Side-chain changes in a minibinder against a Bacillaceae thiamine-binding domain protein

The starting design is a helical minibinder of 67 residues that lays its second and third helices against a thiamine-binding protein domain-containing protein from Bacillaceae. Every structure and binding effect described here is predicted by computation, not measured.

Target sequence: MSTVLAGIQLLPNLKEDHTGGMIDHSLQLVEKSGLRYEVGPLETVVEGDLDSVMSLIQSIQEDAIQTGADELLSHVKIHYRKDGVSFEDKK

Starting design: GESFYEYAERVVRESPDDPYKSQEAVAYVVSERARETGESSFEDVERYAAELEARVLQTLAEVRAEQ

Structure prediction before any mutation:
């Protein structure tokens, strides 16, 4: 089982309130996942096995819609190597 | 007033070490531009986001150069 890095950026289309609530909710899901992560100015990068990372991404998207987004564009990048990828490999 | 782009740049300048505020500002501005135009196609949102992201990254670079 290989560890991947996934960069996640959320671009919701909100009706009224687009405070930090939706982005903050996604961070809470990342924190609850127990995966290692780094928050950047445009995306959050998570590290974990592929199944856990994909499940987290799904949960984040579903949560954004439930929190009030009419639609969500998710920009996701996944770095996947046979022998794994970790934050220690990232520049 | 302040344009959406100027708002996002101000947020970044005021809180350069708080990346959540940058992510929030980008999401807000993209959403407001989509609402304003009535266009929220994949291509429209990507264009709005790319344009704003370039300005955010430039603003961060400017703030970091001043440190």

Much of the interface gathers around the target loop from Gly40 to Glu43. From the binder's second helix, Pro19 and Ser22 rest against this loop and Gln23 hydrogen-bonds to its backbone, while Tyr20 leans on a neighbouring target helix. The binder's third helix covers Pro41 and Leu42 of the loop and extends over the target's strands at Gln9, Leu11 and Leu73. Each design below is made from, and compared with, the best so far, called the incumbent.

Design 1. Changing valine 45 to lysine, in the third helix, gives a predicted gain. The valine lies against target Leu11 and Leu73. The lysine keeps the Leu73 contact and forms a salt bridge with target Glu71, although binder Ala27 loses touch with target Pro12. A long aliphatic stem with a positive tip probably suits this spot, where a hydrophobic patch borders an acid. Lys45 is carried forward.

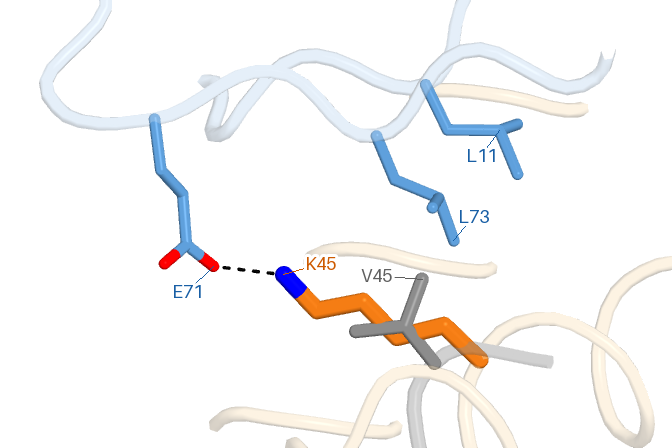
Valine 45 to lysine beside target Leu11, Glu71 and Leu73, with the old side chain in gray, the new one in orange and target residues in blue. The close-ups each come from a single predicted structure, whose polar contacts are dashed; the text goes by what most predictions agree on, which may be fewer bonds.

Design 2. Glutamate 32 to arginine, in the second helix, leaves predicted binding about level. The glutamate only grazes target Leu14, and the arginine finds no lasting partner, so the charge reversal apparently has little to act on. The incumbent stays.

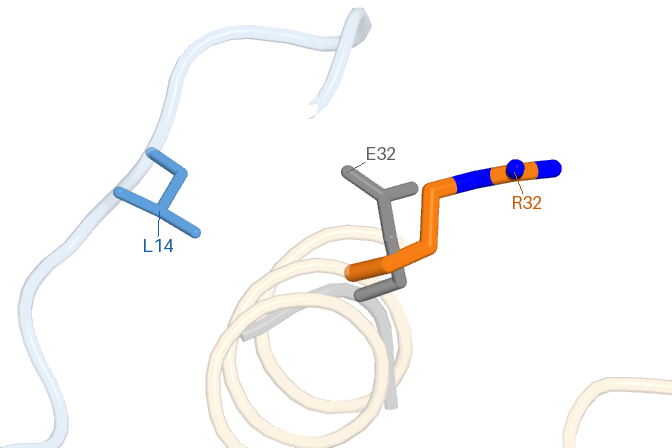
Glutamate 32 to arginine, shown with target Leu14.

Design 3. Alanine 27 to aspartate, also in the second helix, brings a large predicted loss. The alanine's methyl group sits against target Leu11, and with aspartate the binder can no longer be placed reliably. The likely trouble is a larger, charged group pressed onto a hydrophobic surface, where it would shed water without compensation. Ala27 is retained.

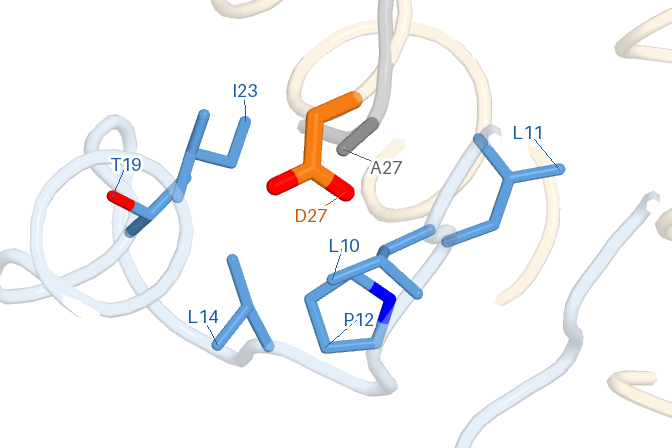
Alanine 27 to aspartate among target residues including Leu10, Leu11 and Pro12.

Design 4. With glutamate 53 changed to leucine in the third helix, the predicted loss is large. Both side chains lie against target Leu42, but only the glutamate hydrogen-bonds to target Gln9. New contacts between binder Glu46 and target His75 do not make up the difference. This suggests that the polar link to Gln9 matters more than added hydrophobicity, and Glu53 stays.

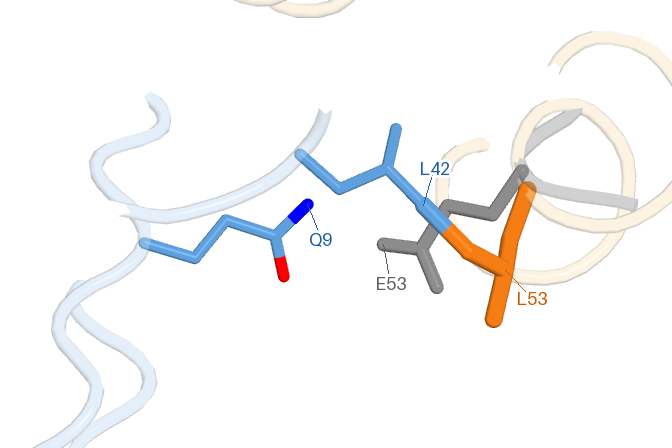
Glutamate 53 to leucine, with target Gln9 and Leu42.

Design 5. Valine 56 to asparagine, a turn further along the third helix, yields a predicted gain. The valine touches target Leu42, whereas the asparagine has no persistent contact, so the local picture does not explain the result. Elsewhere, binder Ser22 acquires a hydrogen bond to the backbone of target Pro41, which may help, while binder Glu24 comes near the like-charged target Asp24. This design becomes the incumbent.

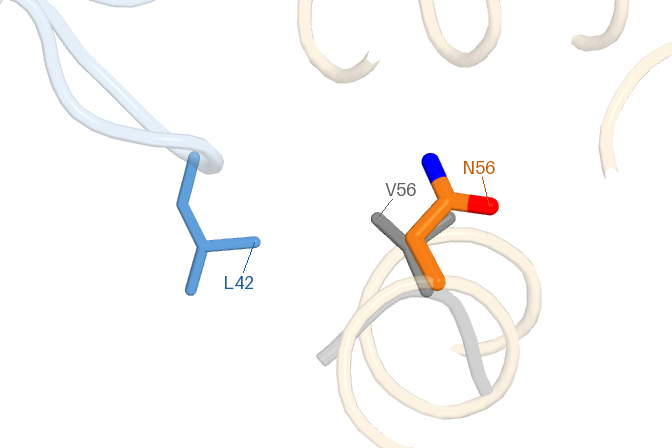
Valine 56 to asparagine, shown with target Leu42.

Design 6. Changing serine 22 to aspartate, in the second helix, causes a large predicted loss. The serine nestles against target Pro41 and hydrogen-bonds to its backbone, while the aspartate variant has no dependable binding position. A carboxylate is bulkier than a hydroxyl and cannot donate a hydrogen bond, and either could be costly so close to the loop. The change is dropped.

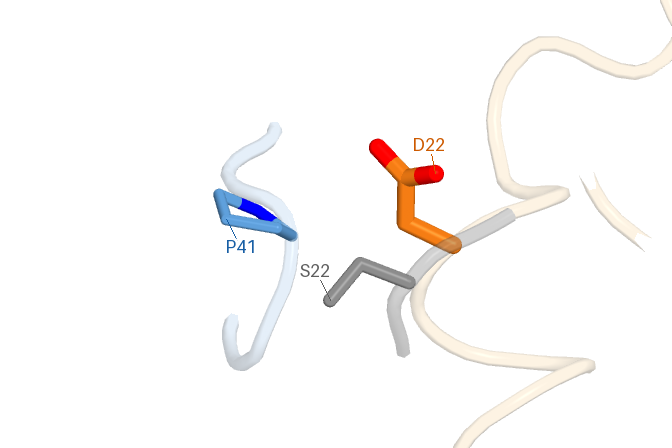
Serine 22 to aspartate next to target Pro41.

Design 7. Two changes in the second helix, tyrosine 20 to alanine and valine 26 to isoleucine, together produce a predicted gain. The tyrosine contacts target Ile23, Asp24, Leu27 and Val39 and hydrogen-bonds to the backbone of the first two, whereas the alanine merely brushes these residues. At position 26, a valine that hardly reaches target Gln9 and Leu11 gives way to an isoleucine resting on target Leu42. Binder Glu24 also settles against target Gly20. Better packing on Leu42, removal of a bulky ring, or both could be responsible. The pair is carried forward.

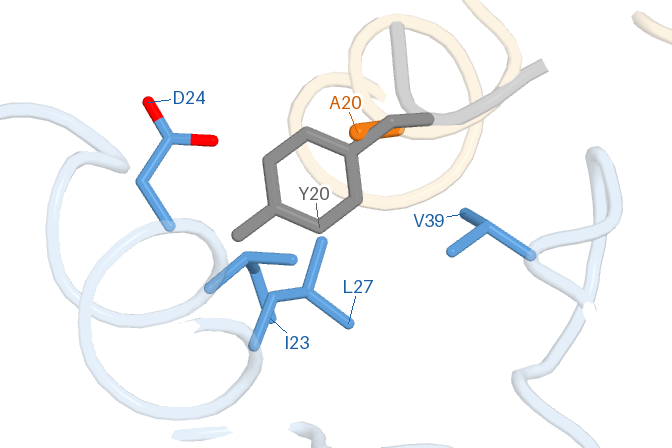
Tyrosine 20 to alanine, with target Ile23, Asp24, Leu27 and Val39.

Design 8. Glutamate 24 to alanine, in the second helix, makes no appreciable difference to the prediction. It removes a negative charge near target Asp24 but also gives up most of the contact with target Gly20 and Ile23, and these effects may cancel. Binder Tyr7 and Tyr28 pick up contacts with target Glu16 and Lys15, respectively, with no net benefit. The incumbent keeps its glutamate.

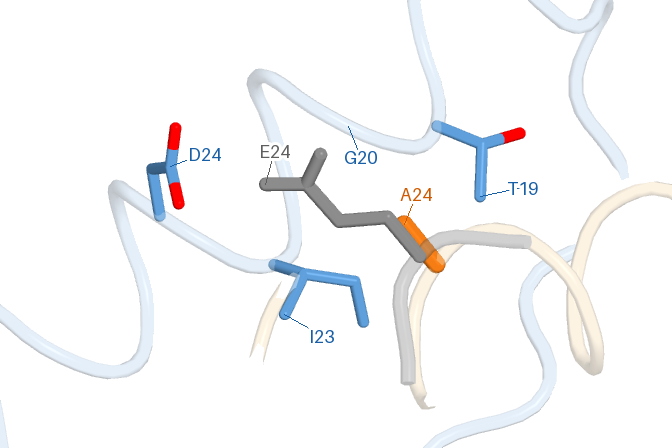
Glutamate 24 to alanine, facing target Thr19, Gly20, Ile23 and Asp24.

Design 9. Glutamate 32 to arginine, now made in the current incumbent, is again neutral in the prediction. The glutamate has no stable partner on the target, and the arginine only skims target Asp17 without forming a salt bridge. Binder Glu24 loses its contact with target Gly20. Position 32 seems too peripheral to matter much, and the incumbent stands.

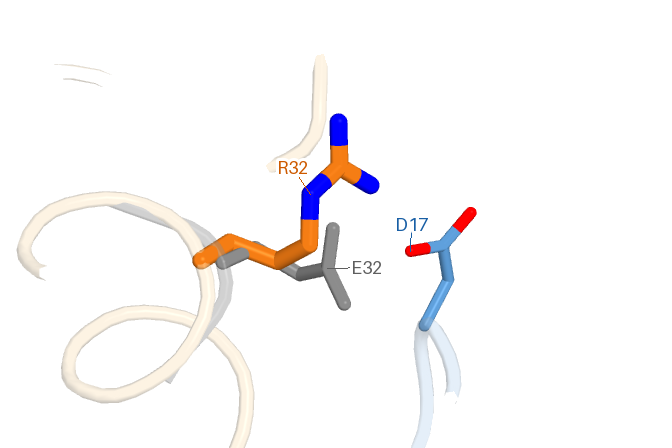
Glutamate 32 to arginine, shown with target Asp17.

Design 10. Combining glutamate 32 to arginine with asparagine 56 to valine gives neither a predicted gain nor a loss. Arg32 stays clear of the target. The restored valine meets target Leu42 again and binder Gln23 adds packing against target Pro41, but binder Ile26 leaves Leu42 and Ser22 loses its hydrogen bond to Pro41. This looks like an even trade, and it suggests that the advantage of Asn56 in design 5 depends on the surrounding sequence. Neither change is kept.

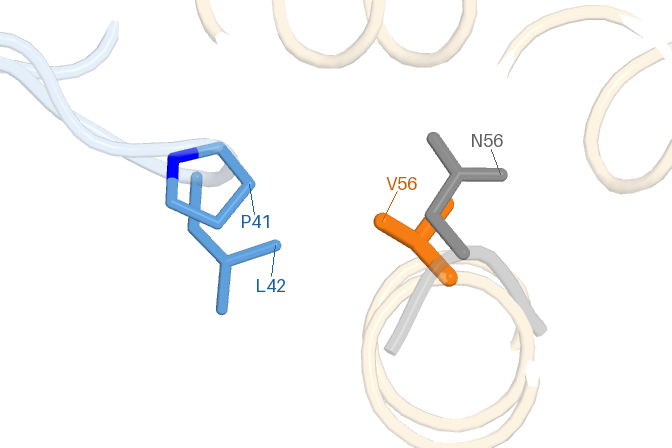
Asparagine 56 to valine, with target Pro41 and Leu42.

Design 11. Serine 22 to threonine together with glutamine 23 to lysine leads to a large predicted loss. In the incumbent these second-helix neighbours grip the target loop: Ser22 bonds to Pro41, and the Gln23 side chain bonds to Thr44 and to the backbone of Gly40 and Glu43. With both replaced, no convincing bound arrangement emerges. Lysine lacks the amide's ability to both donate and accept hydrogen bonds, and threonine's extra methyl may crowd Pro41, but the two effects cannot be separated. The incumbent is unchanged.

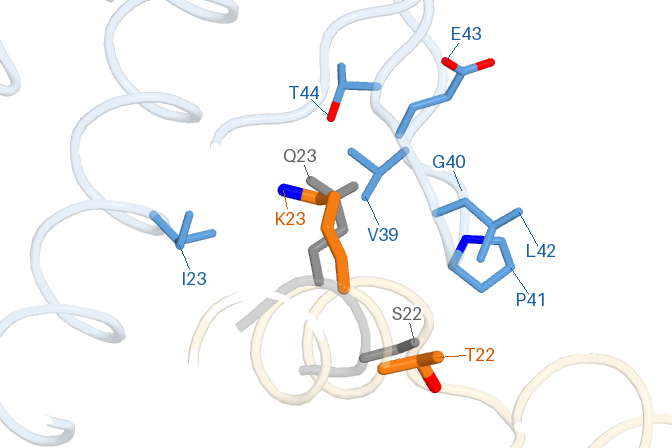
Serine 22 to threonine and glutamine 23 to lysine, with target Ile23 and the stretch from Val39 to Thr44.

Design 12. Glutamine 23 to asparagine, on its own, results in a large predicted loss. The residue keeps its main-chain hydrogen bond to target Pro41 and still touches Leu42, but its bonds to target Gly40, Glu43 and Thr44 all disappear. Binder Ile26 also comes off Leu42. Asparagine offers the same amide one methylene closer to the backbone, so reach appears to be as important as chemistry here. Gln23 remains.

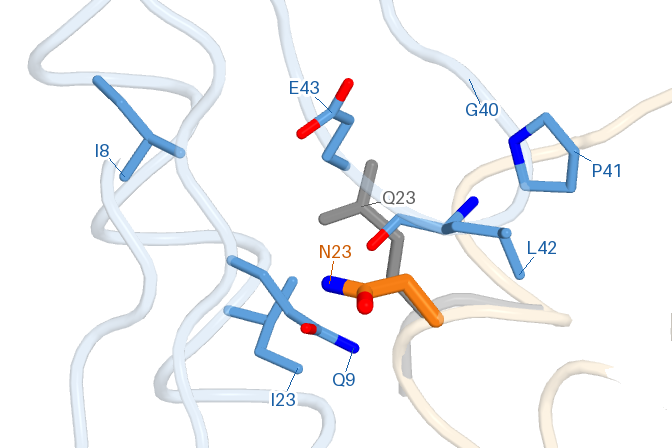
Glutamine 23 to asparagine among target residues including Gly40, Pro41, Leu42 and Glu43.

Design 13. This design changes proline 19 to valine, serine 22 to alanine and glutamate 24 to glycine in the second helix, and alanine 54 to arginine in the third. The result is a large predicted loss. Val19 covers target Val39, Gly40 and Pro41 as the proline does, and Ala22 still touches Pro41 but lacks the serine's hydrogen bond. Gly24 scarcely reaches the target helix, and position 54 is out of contact either way. Binder Ile26 and Val30 lose their hold on target Leu42 and Leu11, while binder Gln23 and Tyr28 gain packing on target Pro41 and Glu16. The missing hydroxyl and a helix loosened by glycine are plausible causes, though no single change can be blamed. All four are discarded.

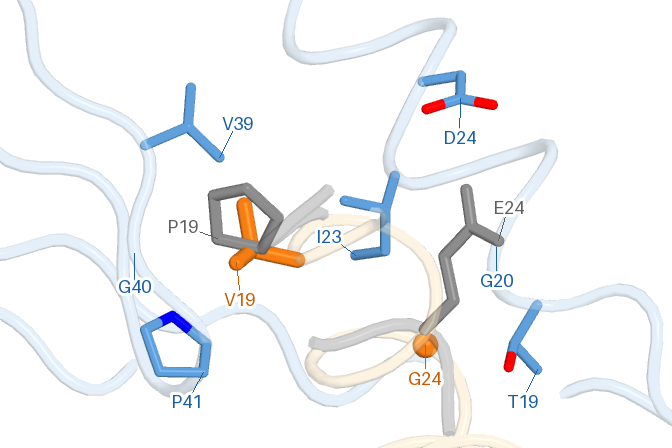
Proline 19 to valine and glutamate 24 to glycine, with target residues including Gly20, Ile23, Val39 and Pro41.

Design 14. When arginine 35 is changed to isoleucine in the second helix, predicted binding holds steady. The arginine bonds to the target backbone in the starting design but has no regular contact in the incumbent, and the isoleucine only grazes target Asn13 and Leu14. There seems to be little to lose or gain, and Arg35 stays.

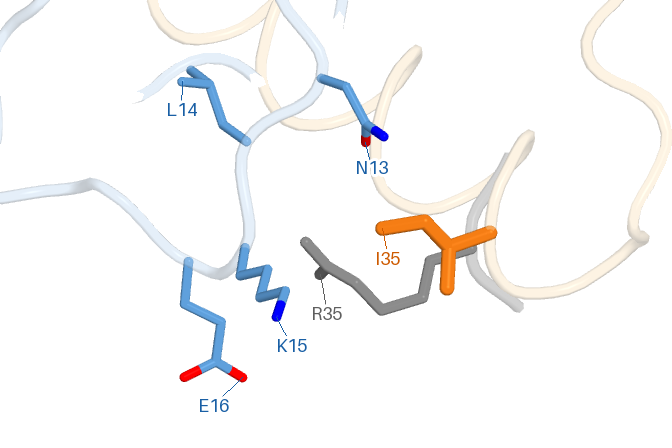
Arginine 35 to isoleucine, with target Asn13, Leu14, Lys15 and Glu16.

Design 15. Glutamate 24 to alanine, serine 31 to methionine and glutamate 32 to arginine in the second helix, with leucine 52 to alanine in the third, add up to a predicted gain. Where Ser31 hydrogen-bonds to target Asn13, the methionine stretches across target Leu11, Asn13 and Glu71. Ala24 keeps contact with target Ile23 without putting a charge near Asp24, and binder Glu46 gains packing and a hydrogen bond with target His75. Positions 32 and 52 are off the interface before and after. Since the changes at 24 and 32 are each neutral alone, the broader packing of Met31 is an attractive explanation, but no design isolates it. All four changes enter the incumbent.

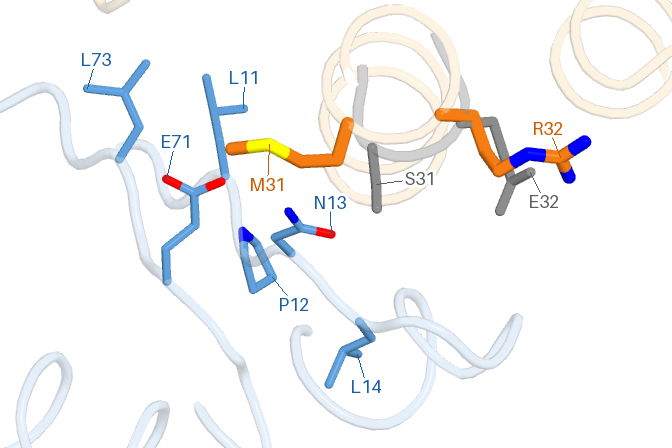
Serine 31 to methionine and glutamate 32 to arginine, with target residues including Leu11, Asn13 and Glu71.

Design 16. Proline 19 to tryptophan, in the second helix, incurs a large predicted loss. The compact proline fits against target Val39, Gly40 and Pro41, whereas the placement of the tryptophan variant is too uncertain to assign contacts. The indole is probably too big for this close approach to the loop. Pro19 is kept.

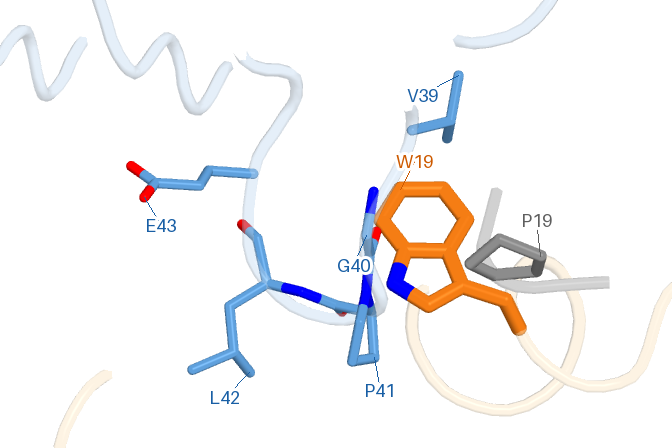
Proline 19 to tryptophan, laid onto the earlier design's pose, with target Val39 through Glu43.

The best design overall is design 15, which shows a large predicted gain over the start and has a confidently modelled interface. It differs from the start by Ala20, Ala24, Ile26, Met31, Arg32, Lys45, Ala52 and Asn56.

Final sequence: GESFYEYAERVVRESPDDPAKSQAAIAYVVMRRARETGESSFEDKERYAAEAEARNLQTLAEVRAEQ

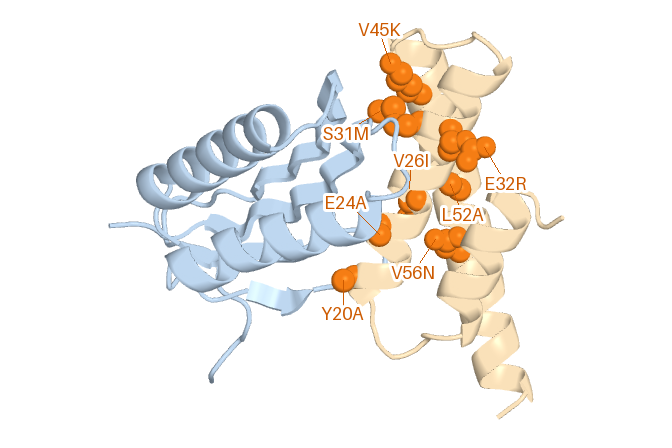
The whole final complex, with the target in pale blue, the binder in pale orange and the side chains that differ from the start as orange spheres.

What the predictions favor against this target is, above all, a close fit to its loop from Gly40 to Glu43. On the binder, that means a compact residue such as proline at 19, a small hydrogen-bond donor such as serine at 22, and the full reach of glutamine at 23. Around them, hydrophobic Ile26, Leu57 and Leu60 cover target Leu42 and Pro41, and Glu53 supplies a polar link to target Gln9.

Over the target's strands, the favored binder has a small nonpolar residue at 27 against target Leu11, Phe42 against target Leu73, and a lysine at 45 paired with target Glu71, with Glu46 reaching target His75. Alanine at 20, isoleucine at 26 and methionine at 31 are supported only as parts of combined changes, while binder positions 24, 32 and 35 tolerate the single changes tried. The predictions argue against aspartate at 22 or 27, a bulky ring at 19, a shorter amide at 23, and a purely hydrophobic side chain such as leucine at 53.